# Side-chain edits in a minibinder against the GCN2 RWD domain

The target is the RWD domain of the eIF-2-alpha kinase GCN2 from Schizosaccharomyces pombe. Its site is largely helical, with hydrophobic side chains bordered by acidic ones.

Target sequence: NEIEALKAIFMDDFEELKVRNAWNVTNGHVYCIHLCSRSANSKSIAKLDLCIELGRSYPYVKPVIKLQNGENVLNSQIRFLLDKLDTKAKDLLGEEMIFELASIVQDYLNDW

Starting binder, 83 residues: SDAGDRLLQAAREIAERQGDEALSSIYRLMRRALRRLQAGIDPGAARRRYLRLAQSFARYLRQQGLDAESRRITRLREAVIRS

Folding the sequences together gives this model.
Amino acid sequence: NEIEALKAIFMDDFEELKVRNAWNVTNGHVYCIHLCSRSANSKSIAKLDLCIELGRSYPYVKPVIKLQNGENVLNSQIRFLLDKLDTKAKDLLGEEMIFELASIVQDYLNDW
Amino acid sequence: SDAGDRLLQAAREIAERQGDEALSSIYRLMRRALRRLQAGIDPGAARRRYLRLAQSFARYLRQQGLDAESRRITRLREAVIRS
């Protein structure tokens, strides 16, 4: 189960959210991963939450992907990254993809 | 290349022996990352993902009290770093 792997990999930075009304979630789950820059090359600590809503047809249908609660990131960087994530999710249909999406966010945060 | 294959094989053996769902799922992610690395698909990223996943695999093993298995994975990961 991908969720069990994510819990083990991200530990306290991995959250399962049951936000029924705010997200209008029915028969699905919302997960958030708290990410921050970890590279010595980062001039300041950038933070960003990757939030993923999974439906019953995941991973054969693209999940809803949101980036929230950014710190030390520009709106243009968030828009660029969302486009990259949406494109990658389409490429990974049929495969467990949340770890890869989180890894992409991490790579960009480390380089920003 | 041989170091990466040895690490992946060890992860497979441990995940199968334990029957643990998290270990099996981390193993599958490791396998995908190694396949991408060997195919030359974004190899810098693939290598980073492989090594991070192996580290998480070893940490999870320690949390489960499987210290000998965790040390085996850690040693094999170090061999990949050196390669």

Binder helices 2 and 3 face two target segments, one carrying Glu4, Ala5, Ala8, Ile9 and Met11, the other Glu95, Phe99, Glu100 and Asp107. All structures and effects described here are predicted, and none is measured. Each trial edits the parent, the best design so far, and is compared with it.

## 1. L29M/L53G

Binder Leu29 and Leu53 both rest against target Phe99. From what the model says, L29M/L53G likely diminishes binding greatly, and the parent stays. The variant cannot be placed reliably on the target. Glycine removes a hydrophobic side chain and tends to destabilize helices, a plausible cause, although its effect cannot be separated from that of methionine.

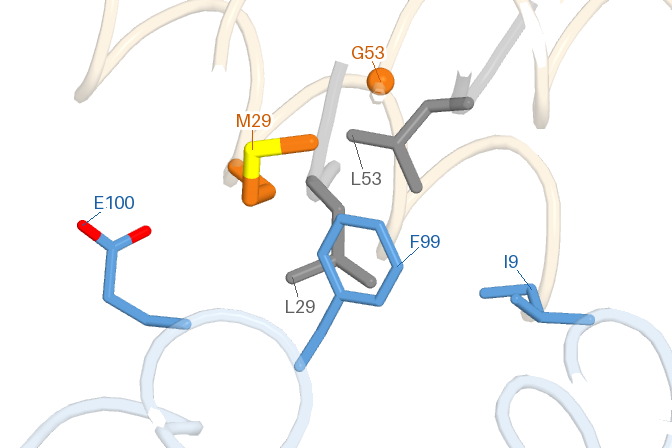
L29M/L53G, with old side chains in gray, new ones in orange, and target Ile9, Phe99 and Glu100 in blue. These views use one predicted model apiece and draw its polar contacts as dashes; the text counts only contacts that most of the models share.

## 2. L29Y

This edit replaces only Leu29 beside target Phe99. L29Y is predicted to leave the design about as good a binder, and is not kept. Tyr29 still meets Phe99, reaches target Ala5 and hydrogen-bonds to target Glu2. The position appears to have room for a ring, though the added contacts bring no clear benefit.

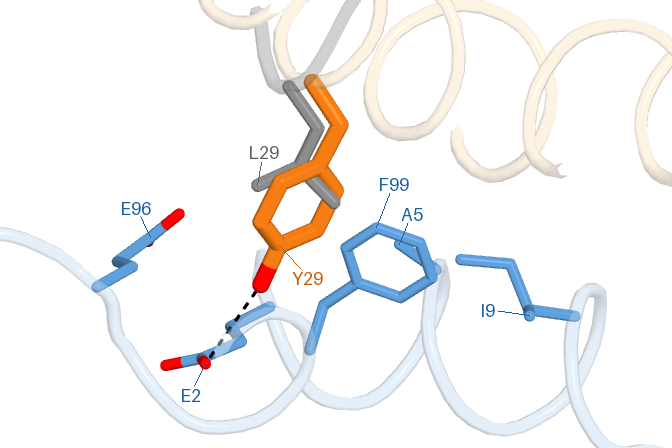
L29Y with target Glu2, Ala5, Ile9, Glu96 and Phe99.

## 3. A3P/Q9R/A68R

Ala3 and Gln9 in binder helix 1 and Ala68 in helix 4 make no lasting contact with the target. The A3P/Q9R/A68R variant roughly keeps its predicted affinity, and the parent stays. The new residues also remain off the interface, which probably explains the tolerance.

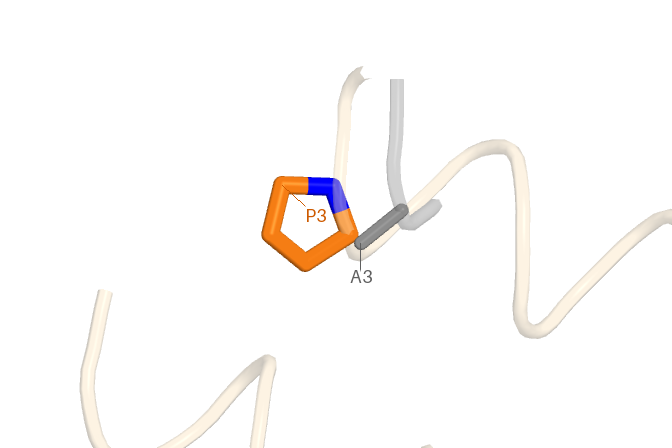
A3P, with no target residue near enough to show.

## 4. R36V

Arg36 in binder helix 2 forms a salt bridge with target Glu100. According to the model, R36V likely diminishes binding, and it is dropped. Val36 has no steady partner, and binder Glu21 loses its hydrogen bond to target Asn1. A short, neutral side chain presumably gives up the attraction to this acidic patch with nothing to replace it.

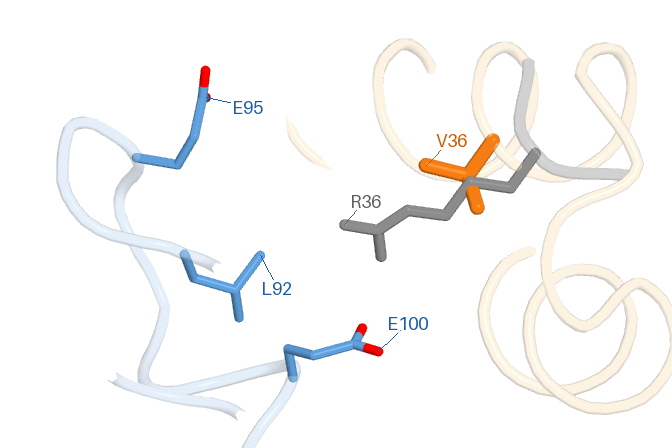
R36V with target Leu92, Glu95 and Glu100.

## 5. A22F

Ala22 in binder helix 2 sits against target Glu4. A22F is predicted to leave the design a much weaker binder, so alanine stays. Phe22 contacts target Glu4 and Ala8, but binder Ile26 loses target Ile9. The ring may wedge apart helices that need to lie close together.

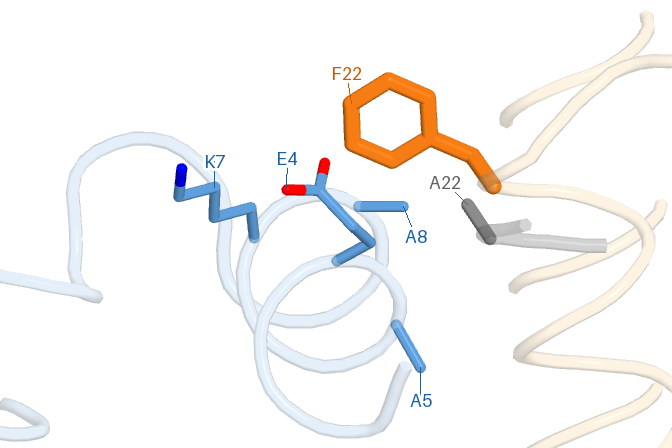
A22F with target Glu4, Ala5, Lys7 and Ala8.

## 6. E21T/R52A/R59L

Binder Glu21 hydrogen-bonds to the backbone of target Asn1, and binder Arg52 touches target Phe10 while lying near target Arg38. Binder Arg59 bonds to the target backbone at Ile9 and contacts Met11. The E21T/R52A/R59L variant gains predicted affinity and becomes the parent.

Thr21 now lies against target Glu4, Ala52 has no steady contact, and Leu59 retains only Met11. Relief of the repulsion between the two arginines may outweigh the lost hydrogen bonds, but no single edit can be credited.

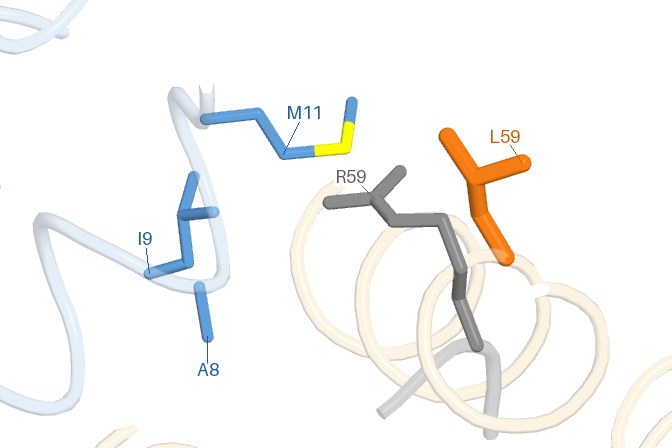
R59L with target Ala8, Ile9 and Met11.

## 7. R32N/R49E/Y60I

Binder Arg32 pairs with target Glu95 and bonds to the Glu96 backbone. Binder Arg49 bridges target Glu100 and Asp107, and binder Tyr60 covers target Ala8. The model indicates that R32N/R49E/Y60I likely diminishes binding severely, and the parent stays.

Asn32 only grazes Glu95, Glu49 puts a negative charge beside Glu100, and Ile60 contacts target Ala8 and Ile9. Trading salt bridges for repulsion is a likely cause, though the three effects are not separated.

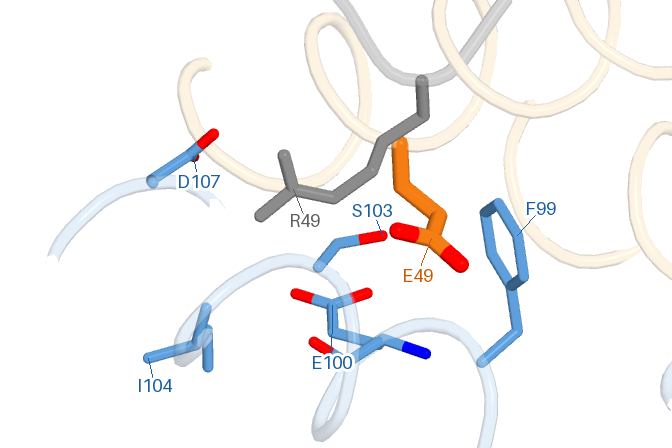
R49E with target Phe99, Glu100, Ser103 and Asp107.

## 8. R49Y

Besides forming its salt bridges, Arg49 in binder helix 3 lies along target Phe99 and Ser103. R49Y is expected to leave the design a far weaker binder, and is discarded. Tyr49 preserves that packing and hydrogen-bonds to target Asp107, but carries no charge. This suggests that the position depends on charge pairing, for which packing is a poor substitute.

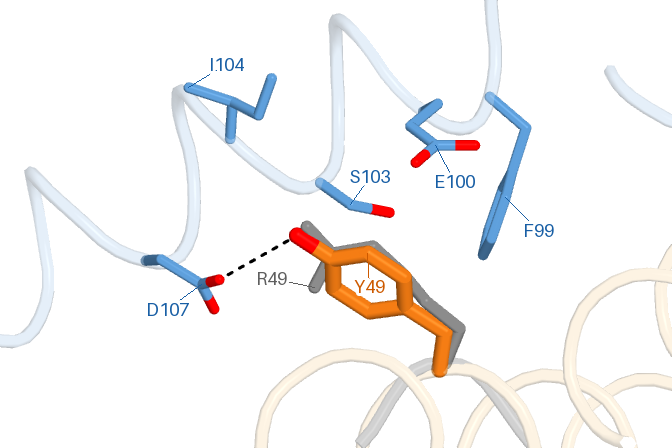
R49Y with target Phe99, Glu100, Ser103 and Asp107.

## 9. A22H

In the current parent, Ala22 lightly brushes target Glu4 and Ala8. The A22H variant loses predicted affinity and is set aside. His22 contacts both and bonds to the Glu4 backbone, yet binder Thr21, Ser56 and Leu59 lose their packing. As with phenylalanine, bulk here seems to disturb the fit elsewhere.

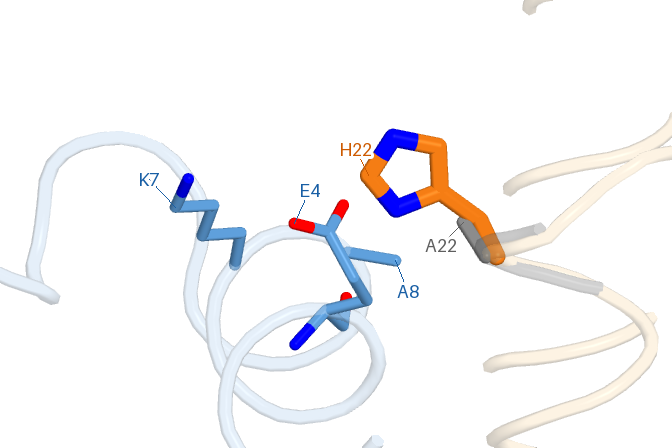
A22H with target Glu4, Lys7 and Ala8.

## 10. S25G

Ser25 in binder helix 2 touches target Ala5 and hydrogen-bonds to the backbone of target Asn1. From what the model says, S25G likely enhances binding, and it is carried forward. Gly25 makes only faint contact with either residue. The contacts do not explain the gain, and glycine usually costs helix stability.

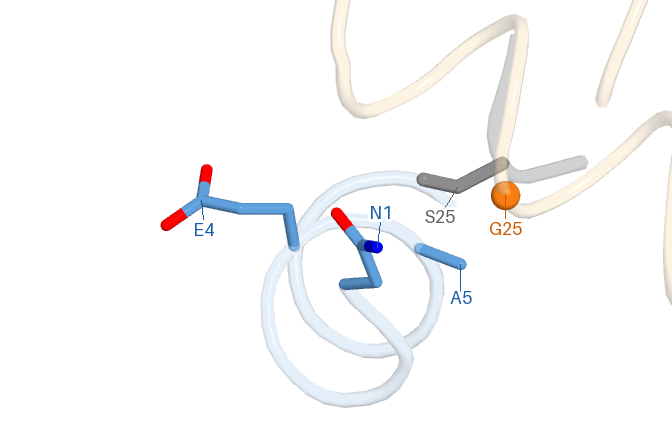
S25G with target Asn1, Glu4 and Ala5.

## 11. R48Y/L53I

In binder helix 3, Arg48 pairs with target Asp107 and Leu53 meets target Phe99. R48Y/L53I leaves the design a much weaker binder in the model, so neither edit is kept.

Tyr48 loses the salt bridge and only skims target Arg38. Ile53 still reaches Phe99, but binder Arg49 no longer does, and binder Arg32 parts from target Glu95. The lost charge, the poorer fit of a beta-branched side chain, or both could be responsible.

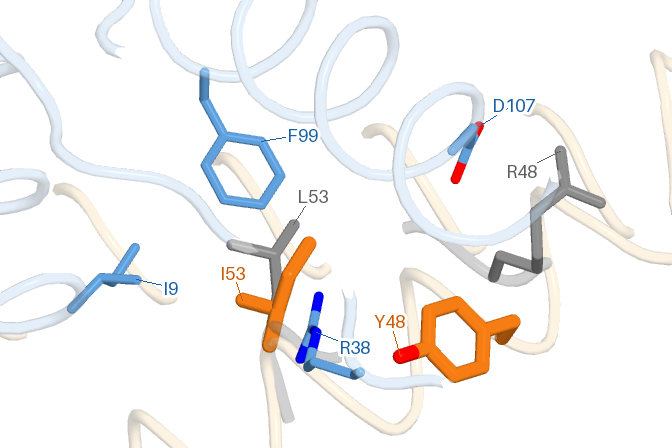
R48Y/L53I with target Ile9, Arg38, Phe99 and Asp107.

## 12. T21P/R36Y

Binder Thr21 rests on target Glu4, and Arg36 in this parent pairs with target Glu95. The T21P/R36Y variant keeps about the same computed affinity, and the parent stays.

Pro21 retains Glu4, while Tyr36 lightly touches target Leu92 and Glu100. Binder Arg32 takes over the Glu100 salt bridge from Arg49. That rearrangement or the longer reach of tyrosine may explain the contrast with Val36, although the parent and the accompanying edit also differ.

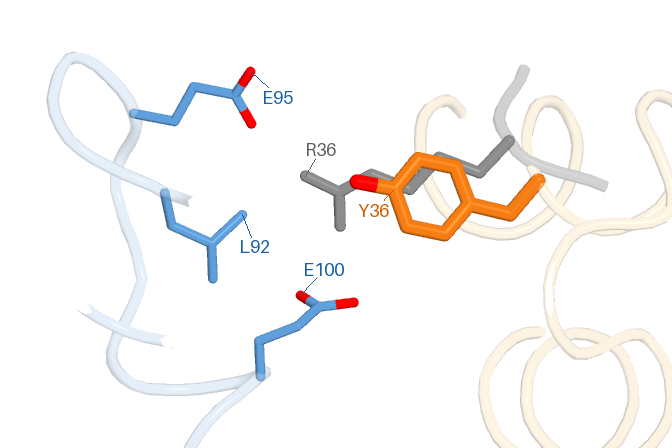
R36Y with target Leu92, Glu95 and Glu100.

## 13. S56A

Ser56 in binder helix 3 lies against target Ile9. By the model's account, S56A likely has little effect on binding, and it is not kept. Ala56 makes the same contact, so the hydroxyl appears dispensable beside this nonpolar residue.

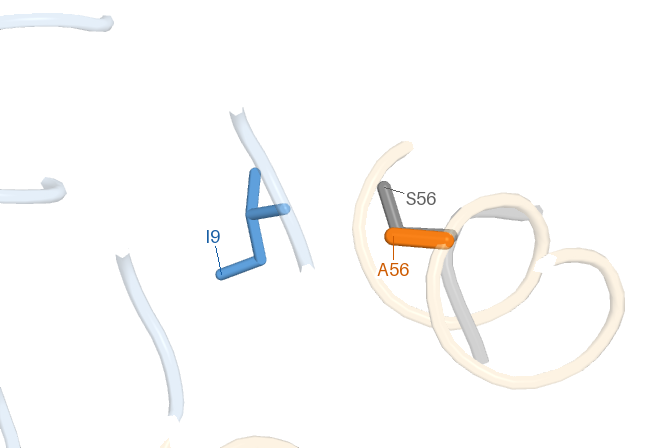
S56A with target Ile9.

## 14. T21P/S56A

Binder Thr21 and Ser56 contact target Glu4 and Ile9, respectively. T21P/S56A is predicted to leave the design an about equally good binder, and the parent stays. Both contacts persist. Proline is probably tolerated because position 21 lies near the start of helix 2, where its missing amide hydrogen matters little.

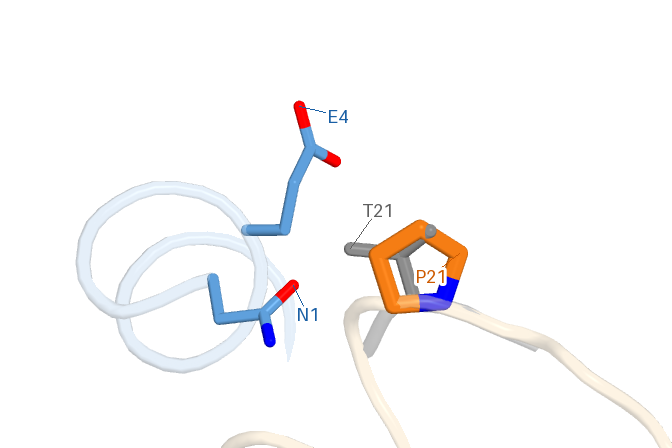
T21P with target Asn1 and Glu4.

## 15. A22I/R49Q

Binder Ala22 grazes target Glu4, Ala5 and Ala8, while binder Arg49 bridges target Glu100 and Asp107. The A22I/R49Q variant loses modelled affinity and is dropped.

Gln49 hydrogen-bonds to Glu100 but cannot form salt bridges. Ile22 presses on Glu4, while binder Ile26 and Tyr60 lose target Ala5 and Ala8, respectively. Both added bulk and lost charge fit the earlier trials, but their shares are unknown.

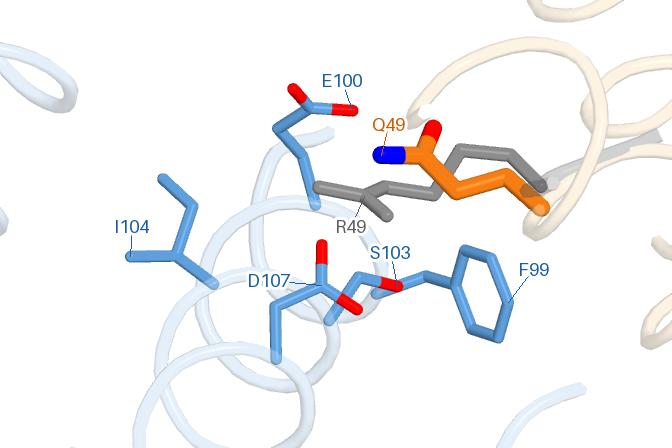
R49Q with target Phe99, Glu100, Ser103 and Asp107.

## 16. A33Y/L59R

Ala33 in binder helix 2 has no steady partner, and Leu59 in helix 3 touches target Met11. The model suggests that A33Y/L59R likely enhances binding slightly, and the variant becomes the parent.

Tyr33 lies against target Phe99 and Glu100 and hydrogen-bonds to the latter. The restored Arg59 keeps Met11 and bonds to the target backbone at Ala8 and Ile9. Each combines packing with hydrogen bonding, so either could supply the small gain.

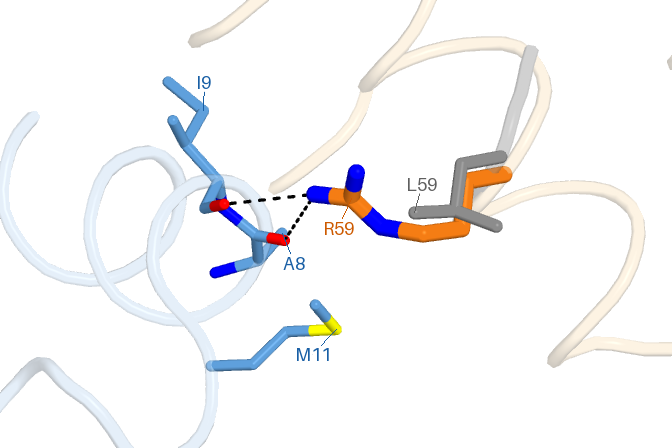
L59R with target Ala8, Ile9 and Met11.

## 17. Q38A/I41R/Q55R

Binder Gln38 in helix 2, Ile41 in a loop and Gln55 in helix 3 lack stable target contacts. Q38A/I41R/Q55R is expected to leave the design a similarly good binder, and is not kept. None of the replacements engages the target, suggesting that extra positive charge does little without an acidic partner in reach.

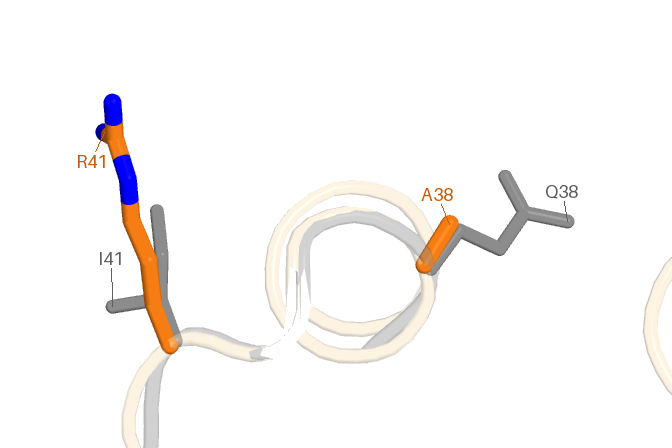
Q38A/I41R, with no target residue near enough to show.

## 18. S56A

Ser56 still contacts target Ile9 in the parent that carries Tyr33 and Arg59. The S56A variant essentially keeps its predicted affinity, and serine stays. Ala56 holds the contact, again implying that either small residue fits. Binder Arg36 loses its salt bridge to target Glu95 at no evident cost.

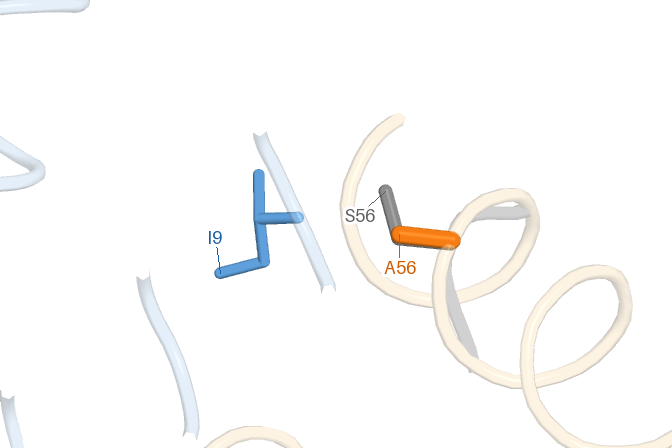
S56A with target Ile9.

## 19. G25N

Binder Gly25 makes slight contact with target Asn1 and Ala5. From what the model says, G25N likely has no appreciable effect on binding, and the parent stays. Asn25 touches both and bonds to the Asn1 backbone, while binder Tyr33 loses its packing on target Glu100 and Arg36 its salt bridge there. Since asparagine roughly matches glycine, small size alone is unlikely to explain the earlier advantage over serine.

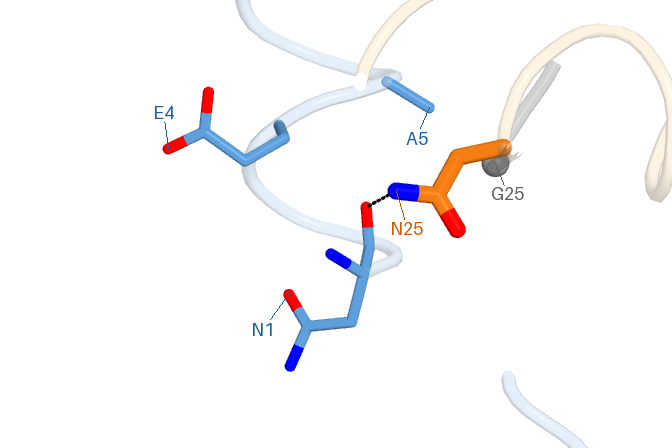
G25N with target Asn1, Glu4 and Ala5.

## Final design and target preferences

The best design is the parent from trial 16, which is predicted to bind far better than the start and has a confidently modelled interface. It carries E21T/S25G/A33Y/R52A, with position 59 back at arginine.

Final sequence: SDAGDRLLQAAREIAERQGDTALSGIYRLMRRYLRRLQAGIDPGAARRRYLALAQSFARYLRQQGLDAESRRITRLREAVIRS

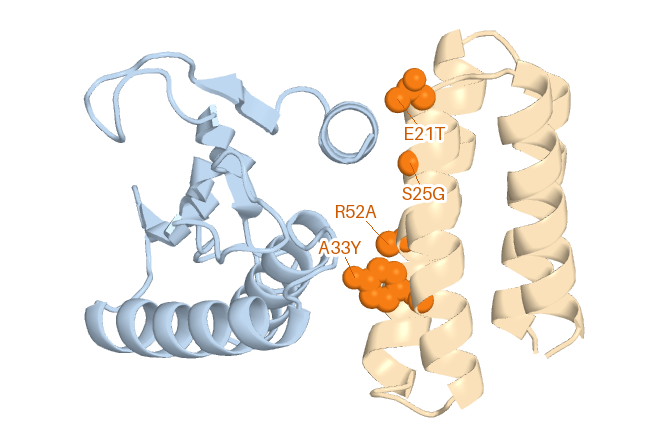
The final complex, with the target in pale blue, the binder in pale orange and side chains that differ from the start as orange spheres.

The predictions favor a hydrophobic center, with binder Ile26, Leu29 and Leu53 covering target Ala5, Ile9 and Phe99, flanked by binder Tyr33 and Tyr60. Tyrosine also fits at position 29, whereas both variants that replace Leu53 fare much worse, each alongside another edit. At the edge, binder Arg59 bonds to the target backbone, though leucine is also accommodated.

They also favor arginines at binder positions 32, 36, 48 and 49, facing target Glu95, Glu100 and Asp107. The evidence is strongest for Arg49. Position 36 suffers with valine but accepts tyrosine in a paired edit, and Arg32 and Arg48 are changed only in combinations.

Binder position 22 does best with alanine, 25 with glycine or asparagine, and 56 with either serine or alanine, while 21 takes threonine or proline. The predictions argue against bulk at 22, a neutral or acidic residue at 49 and, more tentatively, a positive charge at 52 beside target Arg38.